Researcher: How can a small helical binder cover a patch of greasy side chains while accommodating the acids and bases scattered around it? That is the problem posed by this Bacteroidota protein, which contains a restriction modification system DNA specificity domain.

Target: MKTTINKNQNIPPIRFPEFTGEWEKKKLGEVATNKSGKYNPEKESSSVKCIELEHLSSETGQLIGYIDGKKSGSIKNTFEKGDVLFGKLRPYLKKYLLAPFDGVCSSEIWVLKGMKISNDFLYRIVQTDRFIDLANQSSGSKMPRADWNVIEKGVFSFPSLPEQTKIASFLTAVDEKIQALKQKEKRAGAIQKRGDAEDILSAP

Starting 75-residue binder: MSKKEKKELIKEEFELWKKYKEAFKLFLKSKKPSSYFELLIDPLKILVNRIPDPEVKKIIKKDANKLIKKIKKKE

Structure prediction before any mutation:
Amino acid sequence: MKTTINKNQNIPPIRFPEFTGEWEKKKLGEVATNKSGKYNPEKESSSVKCIELEHLSSETGQLIGYIDGKKSGSIKNTFEKGDVLFGKLRPYLKKYLLAPFDGVCSSEIWVLKGMKISNDFLYRIVQTDRFIDLANQSSGSKMPRADWNVIEKGVFSFPSLPEQTKIASFLTAVDEKIQALKQKEKRAGAIQKRGDAEDILSAP
Amino acid sequence: MSKKEKKELIKEEFELWKKYKEAFKLFLKSKKPSSYFELLIDPLKILVNRIPDPEVKKIIKKDANKLIKKIKKKE
Repeated sequence: MKTTINKNQNIPPIRFPEFTGEWEKKKLGEVATNKSGKYNPEKESSSVKCIELEHLSSETGQLIGYIDGKKSGSIKNTFEKGDVLFGKLRPYLKKYLLAPFDGVCSSEIWVLKGMKISNDFLYRIVQTDRFIDLANQSSGSKMPRADWNVIEKGVFSFPSLPEQTKIASFLTAVDEKIQALKQKEKRAGAIQKRGDAEDILSAP
Repeated sequence: MSKKEKKELIKEEFELWKKYKEAFKLFLKSKKPSSYFELLIDPLKILVNRIPDPEVKKIIKKDANKLIKKIKKKE
């Protein structure tokens, strides 16, 4: 048995067996940014895929559409495939996506990037109740918006990049299998009306 | 879709759950909470929301809720 006397006890009790080091506590803003490039449709002639908030399915991490960004009249955020998109408007709707292509998105959608962490791992962080709770700390408004100044000060625990990759790859494999099953159901005809998310999330 | 095709799709959905439930059980052996555990529990809730067949989803929801409750008891 390998027992270590730990002075900073942030070691998961169960993990993939090849990993042994401590996880490091950091503020999210030390390892991720919400800064992105801009797209001005008045200055661009090329067609571009544009994701609006309505194209992000709540609580599923799924993209349900996009439009041609040339038809938009407002400034957009730019993103690349693999960036983490998070809807900052009404964050309780839990609209997030690992970008499946390059494109632009609504100014109400943050383009998050890891600076010293994997984007695939960051995508899982934004799905946690802890992240969503920080995003919901605006109060009293009909149209609350997440505040990056609050979120960036949130403390999370981070493993090494190889361990981040292993964790994220496992979760992505689950997502890919579910997507494959969903596509088989689509090709076979009708997609049954899905159960409501509130049934699953009845626990606070 | 034929009855045969539907039955096979349902089998694949349960087999997927069985595989990831077995992997997930490695995380259930812990007596101490960890950040690793939160990274699995919250995506598990998302997984259940995405299961296409409503009857399979219902069964897997119950199984997932049992696992989550069992984990929280250890805390």

Modeller: All structures and binding effects here are computed, and none is an experimental finding. The starting binder has no reliable placement on the target. Each step alters the template, meaning the best design so far.

Researcher: Is E12K/F27S, in the binder's first helix, enhancing, neutral or detrimental?

Modeller: Predicted to be detrimental. It reverses a charge and removes a ring, but neither version docks convincingly, so contacts cannot explain the result.

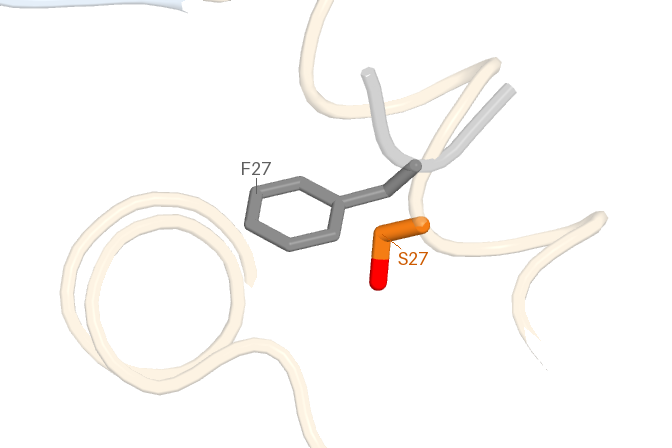
Close-up of F27S, with the old binder laid onto the new pose, the old side chain gray and the new orange; target residues, blue in close-ups, are too distant to appear. Here and below, any dashes link polar atoms that lie close in one sampled model; some don't hold up in repeat predictions, and the text doesn't count them.

Researcher: How would binding shift with Y20W/S35G?

Modeller: It would probably strengthen, and this becomes the template. A credible pose emerges, with W20 in helix 1 resting on target V174, while G35 in helix 2 makes no lasting contact. The larger ring may cover that nonpolar surface better, though neither substitution is tested alone.

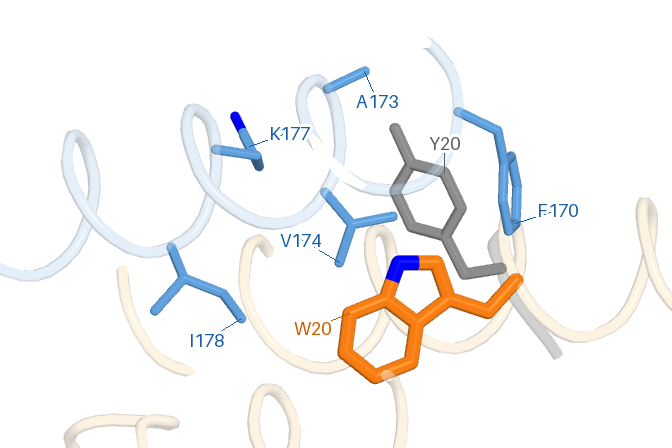
Y20W with target F170, V174 and K177.

Researcher: Does L16F/S34H retain less affinity than the template?

Modeller: Yes, less is predicted, and the pose becomes uncertain. L16 in helix 1 lies against target K177 and I178, where a rigid ring may fit poorly. S34 in helix 2 has no stable contact to lose.

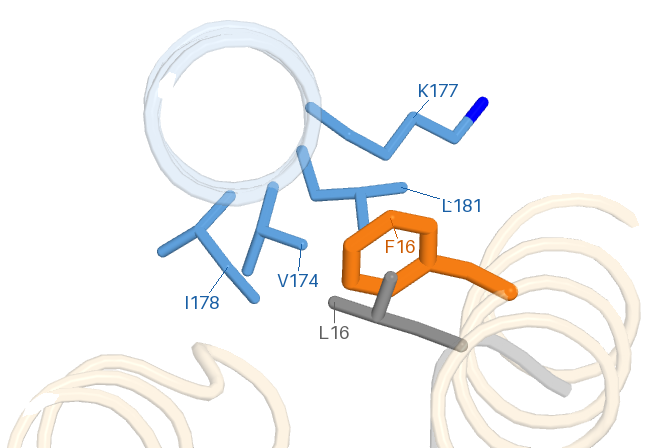
L16F with target V174, K177, I178 and L181.

Researcher: Does L16F/E38R weaken or strengthen binding?

Modeller: It weakens predicted binding greatly, leaving no dependable pose. Besides replacing that leucine, it reverses the charge of E38, which touches target T128 from helix 2. Either could contribute.

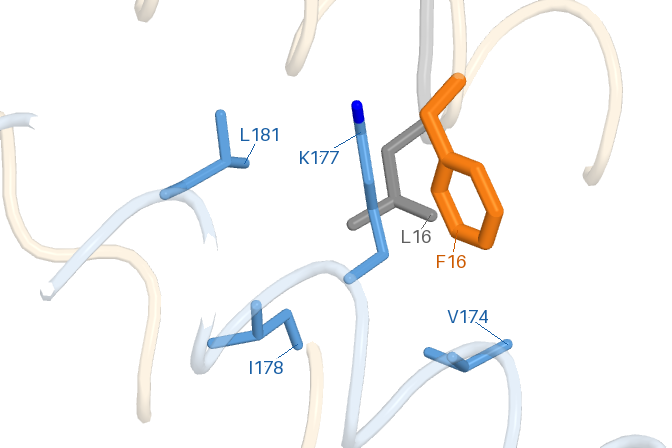
L16F laid onto the earlier design's pose, with target V174, K177, I178 and L181.

Researcher: Is L16F/S34F an upgrade or a downgrade?

Modeller: A large predicted downgrade, again without convincing docking. The recurrence of L16F suggests leucine suits target K177 and I178 better. Phenylalanine also fares worse than histidine at binder position 34, for reasons the contacts don't reveal.

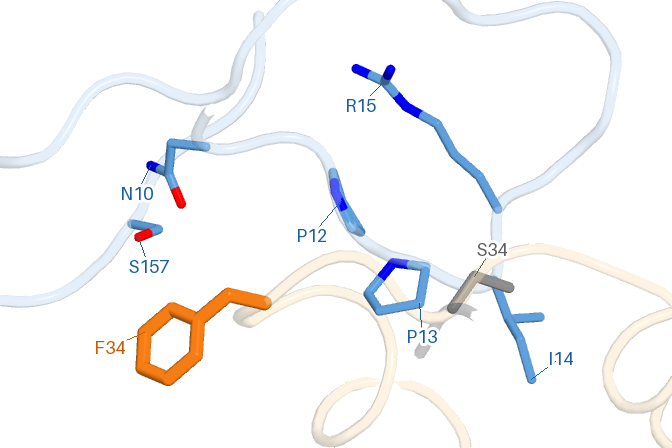
S34F laid onto the earlier design's pose, with target P12, P13, I14 and R15.

Researcher: Is K32H/R50K predicted to strengthen or weaken binding?

Modeller: To weaken it, and the placement becomes doubtful. In the template, loop residue K32 has no persistent contact. R50 in helix 2 touches target T60 and I178, forms a salt bridge with D175 and hydrogen-bonds to Q179, but sits near positive K182. Lysine might keep that repulsion while bonding less well.

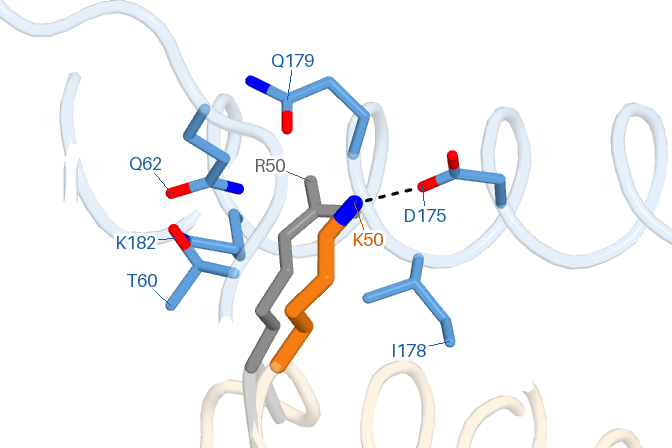
R50K with target T60, D175, Q179 and K182.

Researcher: How would you classify F27V/R50Q?

Modeller: Enhancing, by prediction, so it is the new template. Q50 gives up the bridge to target D175 but hydrogen-bonds to K182 and the T60 backbone. Unlike arginine or lysine, a neutral amide can accept a bond from K182, which plausibly helps. V27 only grazes target I14, whereas F27 lay against I14 and R15. Binder E12 also gains a salt bridge with target K177.

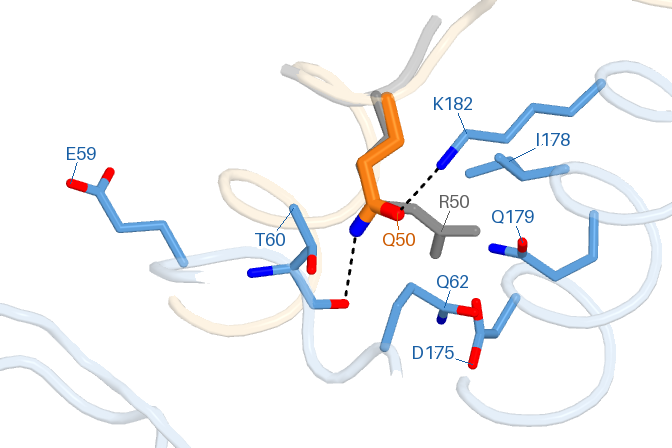
R50Q with target T60, D175, Q179 and K182.

Researcher: What would E13H/Y36L do to binding?

Modeller: It would likely weaken sharply. H13 in helix 1 touches target L181 more than E13 does. In helix 2, however, Y36 spans target F16, W23, E163 and I167, and leucine reaches only W23 and I167, perhaps underfilling the site. Binder E38 also loses its bridge to target R130.

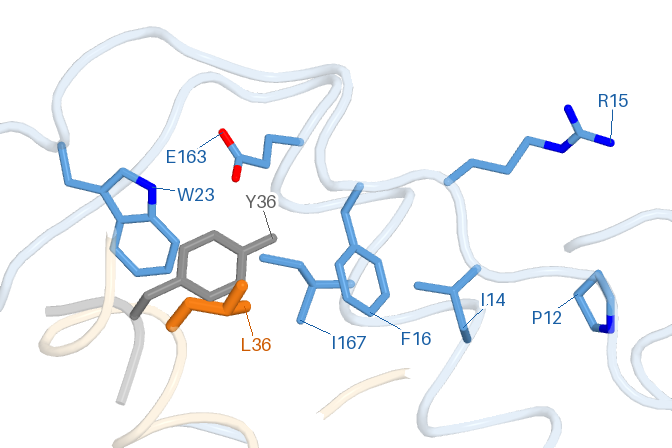
Y36L with target F16, W23, E163 and I167.

Researcher: Does P33Q/L39I hold less affinity than the template?

Modeller: No, it is expected to hold more, and both carry forward. In helix 2, I39 keeps leucine's contacts with target F121 and I125 and trades W23 for R124. Position 33 makes no sustained contact either way. A different branched shape may fit better, but the cause is unclear.

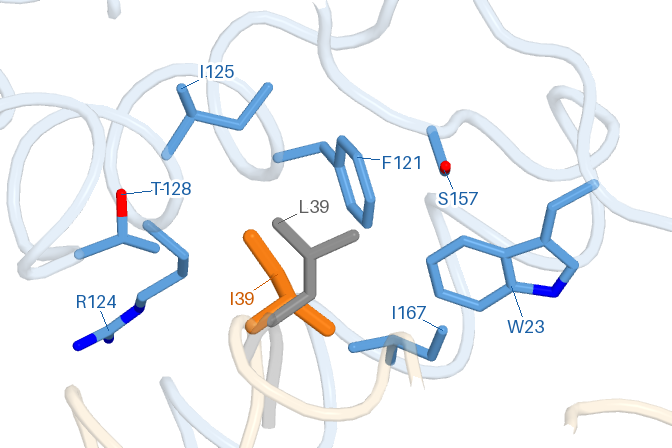
L39I with target W23, F121, R124 and I125.

Researcher: Does L9Y/L16Y/K19H, all in helix 1, weaken or strengthen binding?

Modeller: Modelled binding weakens, and the binder shifts. Position 9 moves from target K184 and E185 to L181, position 16 trades I178 for V174, and position 19 leaves N6 and Q9 for F170. Binder E13 gains a bridge to target K177, but E12 loses its own, and binder K6 loses one to target E185. The added rings may displace the helix.

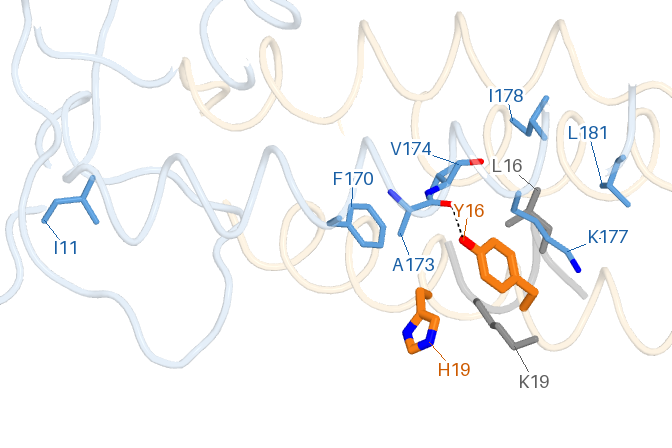
L16Y and K19H with target F170, V174, K177 and I178.

Researcher: Upgrade or downgrade for F24I/L26E/D53S?

Modeller: A predicted upgrade, and the next template. In helix 1, I24 loses a faint contact with target I14, while E26 brushes I14 and R15. Loop residue S53 removes an acid from the edge of target E185, possibly easing repulsion. Binder V27 gains target F16. These small changes single out no cause.

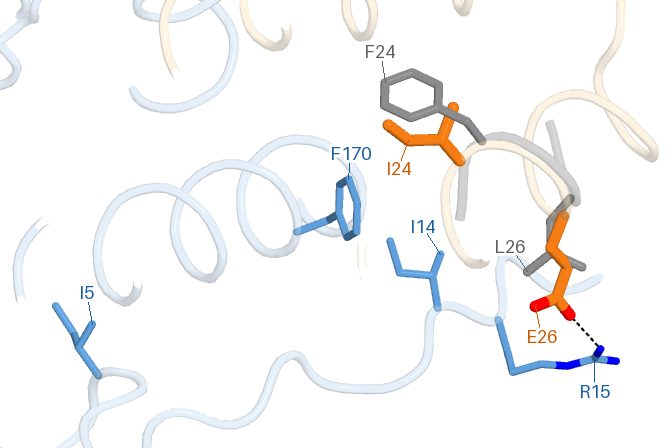
L26E and F24I with target I14, R15 and F170.

Researcher: On this template, is E13H/Y36L predicted to strengthen or weaken binding?

Modeller: To weaken it greatly. H13 again meets target L181, and the pose moves. L36 picks up target P12, I14 and R15 but loses F16 and the hydrogen bond Y36 now makes to E163. Touching more residues does not appear to compensate.

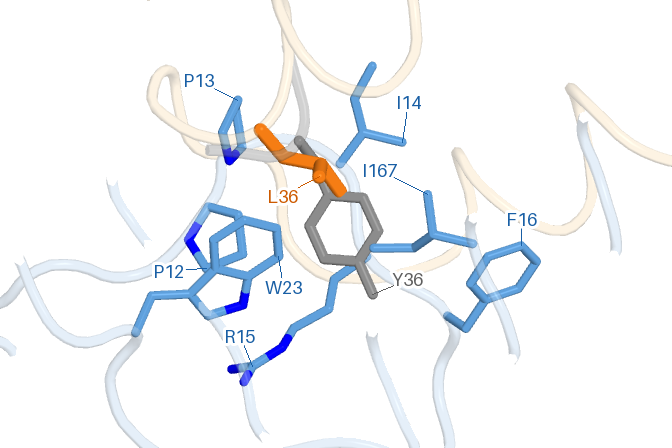
Y36L with target P12, I14, R15, W23 and I167.

Researcher: Is Y36L/L47F enhancing, neutral or detrimental?

Modeller: Detrimental in the prediction. L36 again loses target F16 and E163. F47 in helix 2 keeps target V174 and D175 but exchanges I178 for L171. A decline without E13H adds to the case for tyrosine, although L47F may share responsibility.

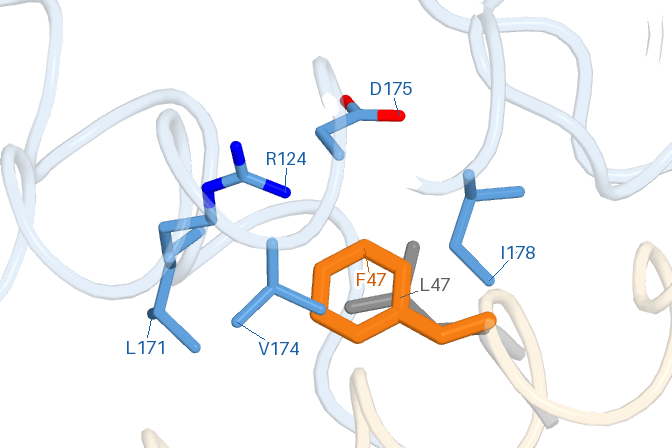
L47F with target L171, V174, D175 and I178.

Researcher: How would binding respond to D42E/L47M?

Modeller: It would probably strengthen, and the template takes both. In helix 2, the longer E42 forms a salt bridge with target K94 and touches Q127, giving up a hydrogen bond to the D129 backbone while staying near that acid. M47 keeps target V174 and I178 and leaves D175. Extra reach and a flexible nonpolar chain could each help.

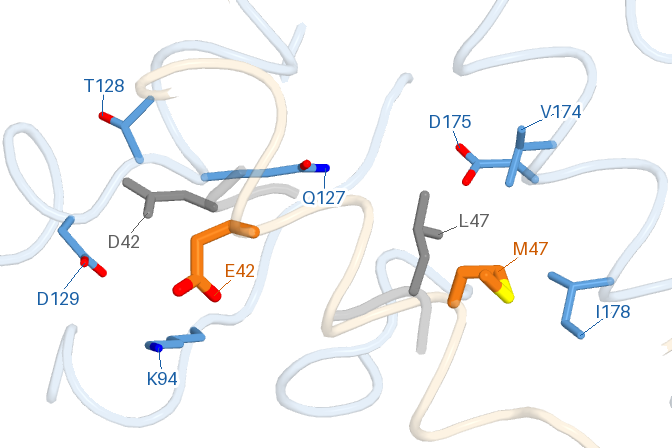
D42E and L47M with target K94, Q127, D129, V174 and I178.

Researcher: Does E13H/Y36L now retain less affinity than the template?

Modeller: Yes, far less is predicted. H13 meets target L181, but L36 gives up F16 and E163. Binder K32 loses its bonds to target E163 and the F19 backbone, and binder E38 its bridge to target R130. The tyrosine may steady its neighbours too.

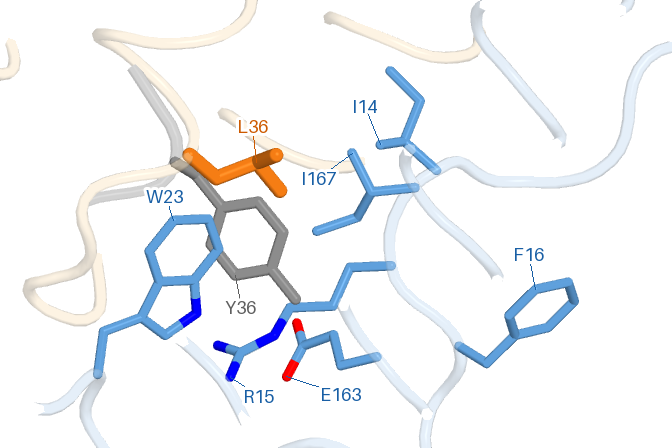
Y36L with target F16, W23, E163 and I167.

Researcher: Which design is best overall?

Modeller: The one carrying Y20W/F24I/L26E/F27V/P33Q/S35G/L39I/D42E/L47M/R50Q/D53S. Its predicted binding is far better than the start's, with a confidently modelled interface.

Final binder: MSKKEKKELIKEEFELWKKWKEAIKEVLKSKKQSGYFEILIEPLKIMVNQIPSPEVKKIIKKDANKLIKKIKKKE

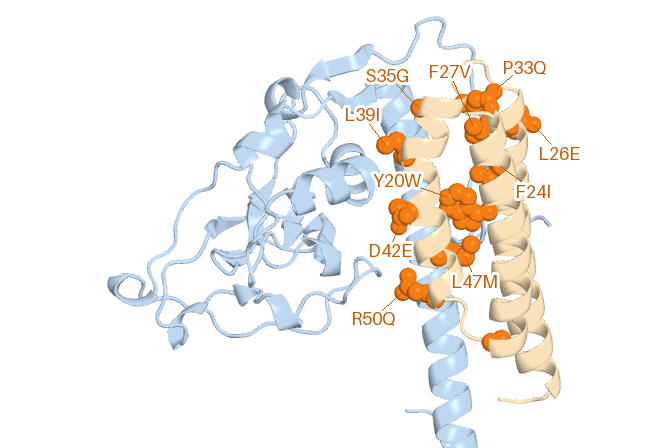
The final complex, with the target pale blue, the binder pale orange and side chains differing from the start as orange spheres.

Researcher: What does this target want from a binder?

Modeller: The predictions favor a nonpolar core, with binder L16, W20 and M47 covering the target helix from F170 to I178, and I39 against target W23, F121 and I125. At binder position 36 they favor tyrosine, whose ring meets target F16, W23 and I167 while its hydroxyl can bond to E163.

Around that core, they favor complementary charges: binder E12 with target K177 and K184, binder K32 with target E163, and binder E38 and E42 with target R130 and K94. Beside target K182, they prefer neutral glutamine at binder position 50.

They disfavor rings at binder position 16, leucine at 36 and a positive charge at 50, though each of these lessons is inferred from substitutions made in combination.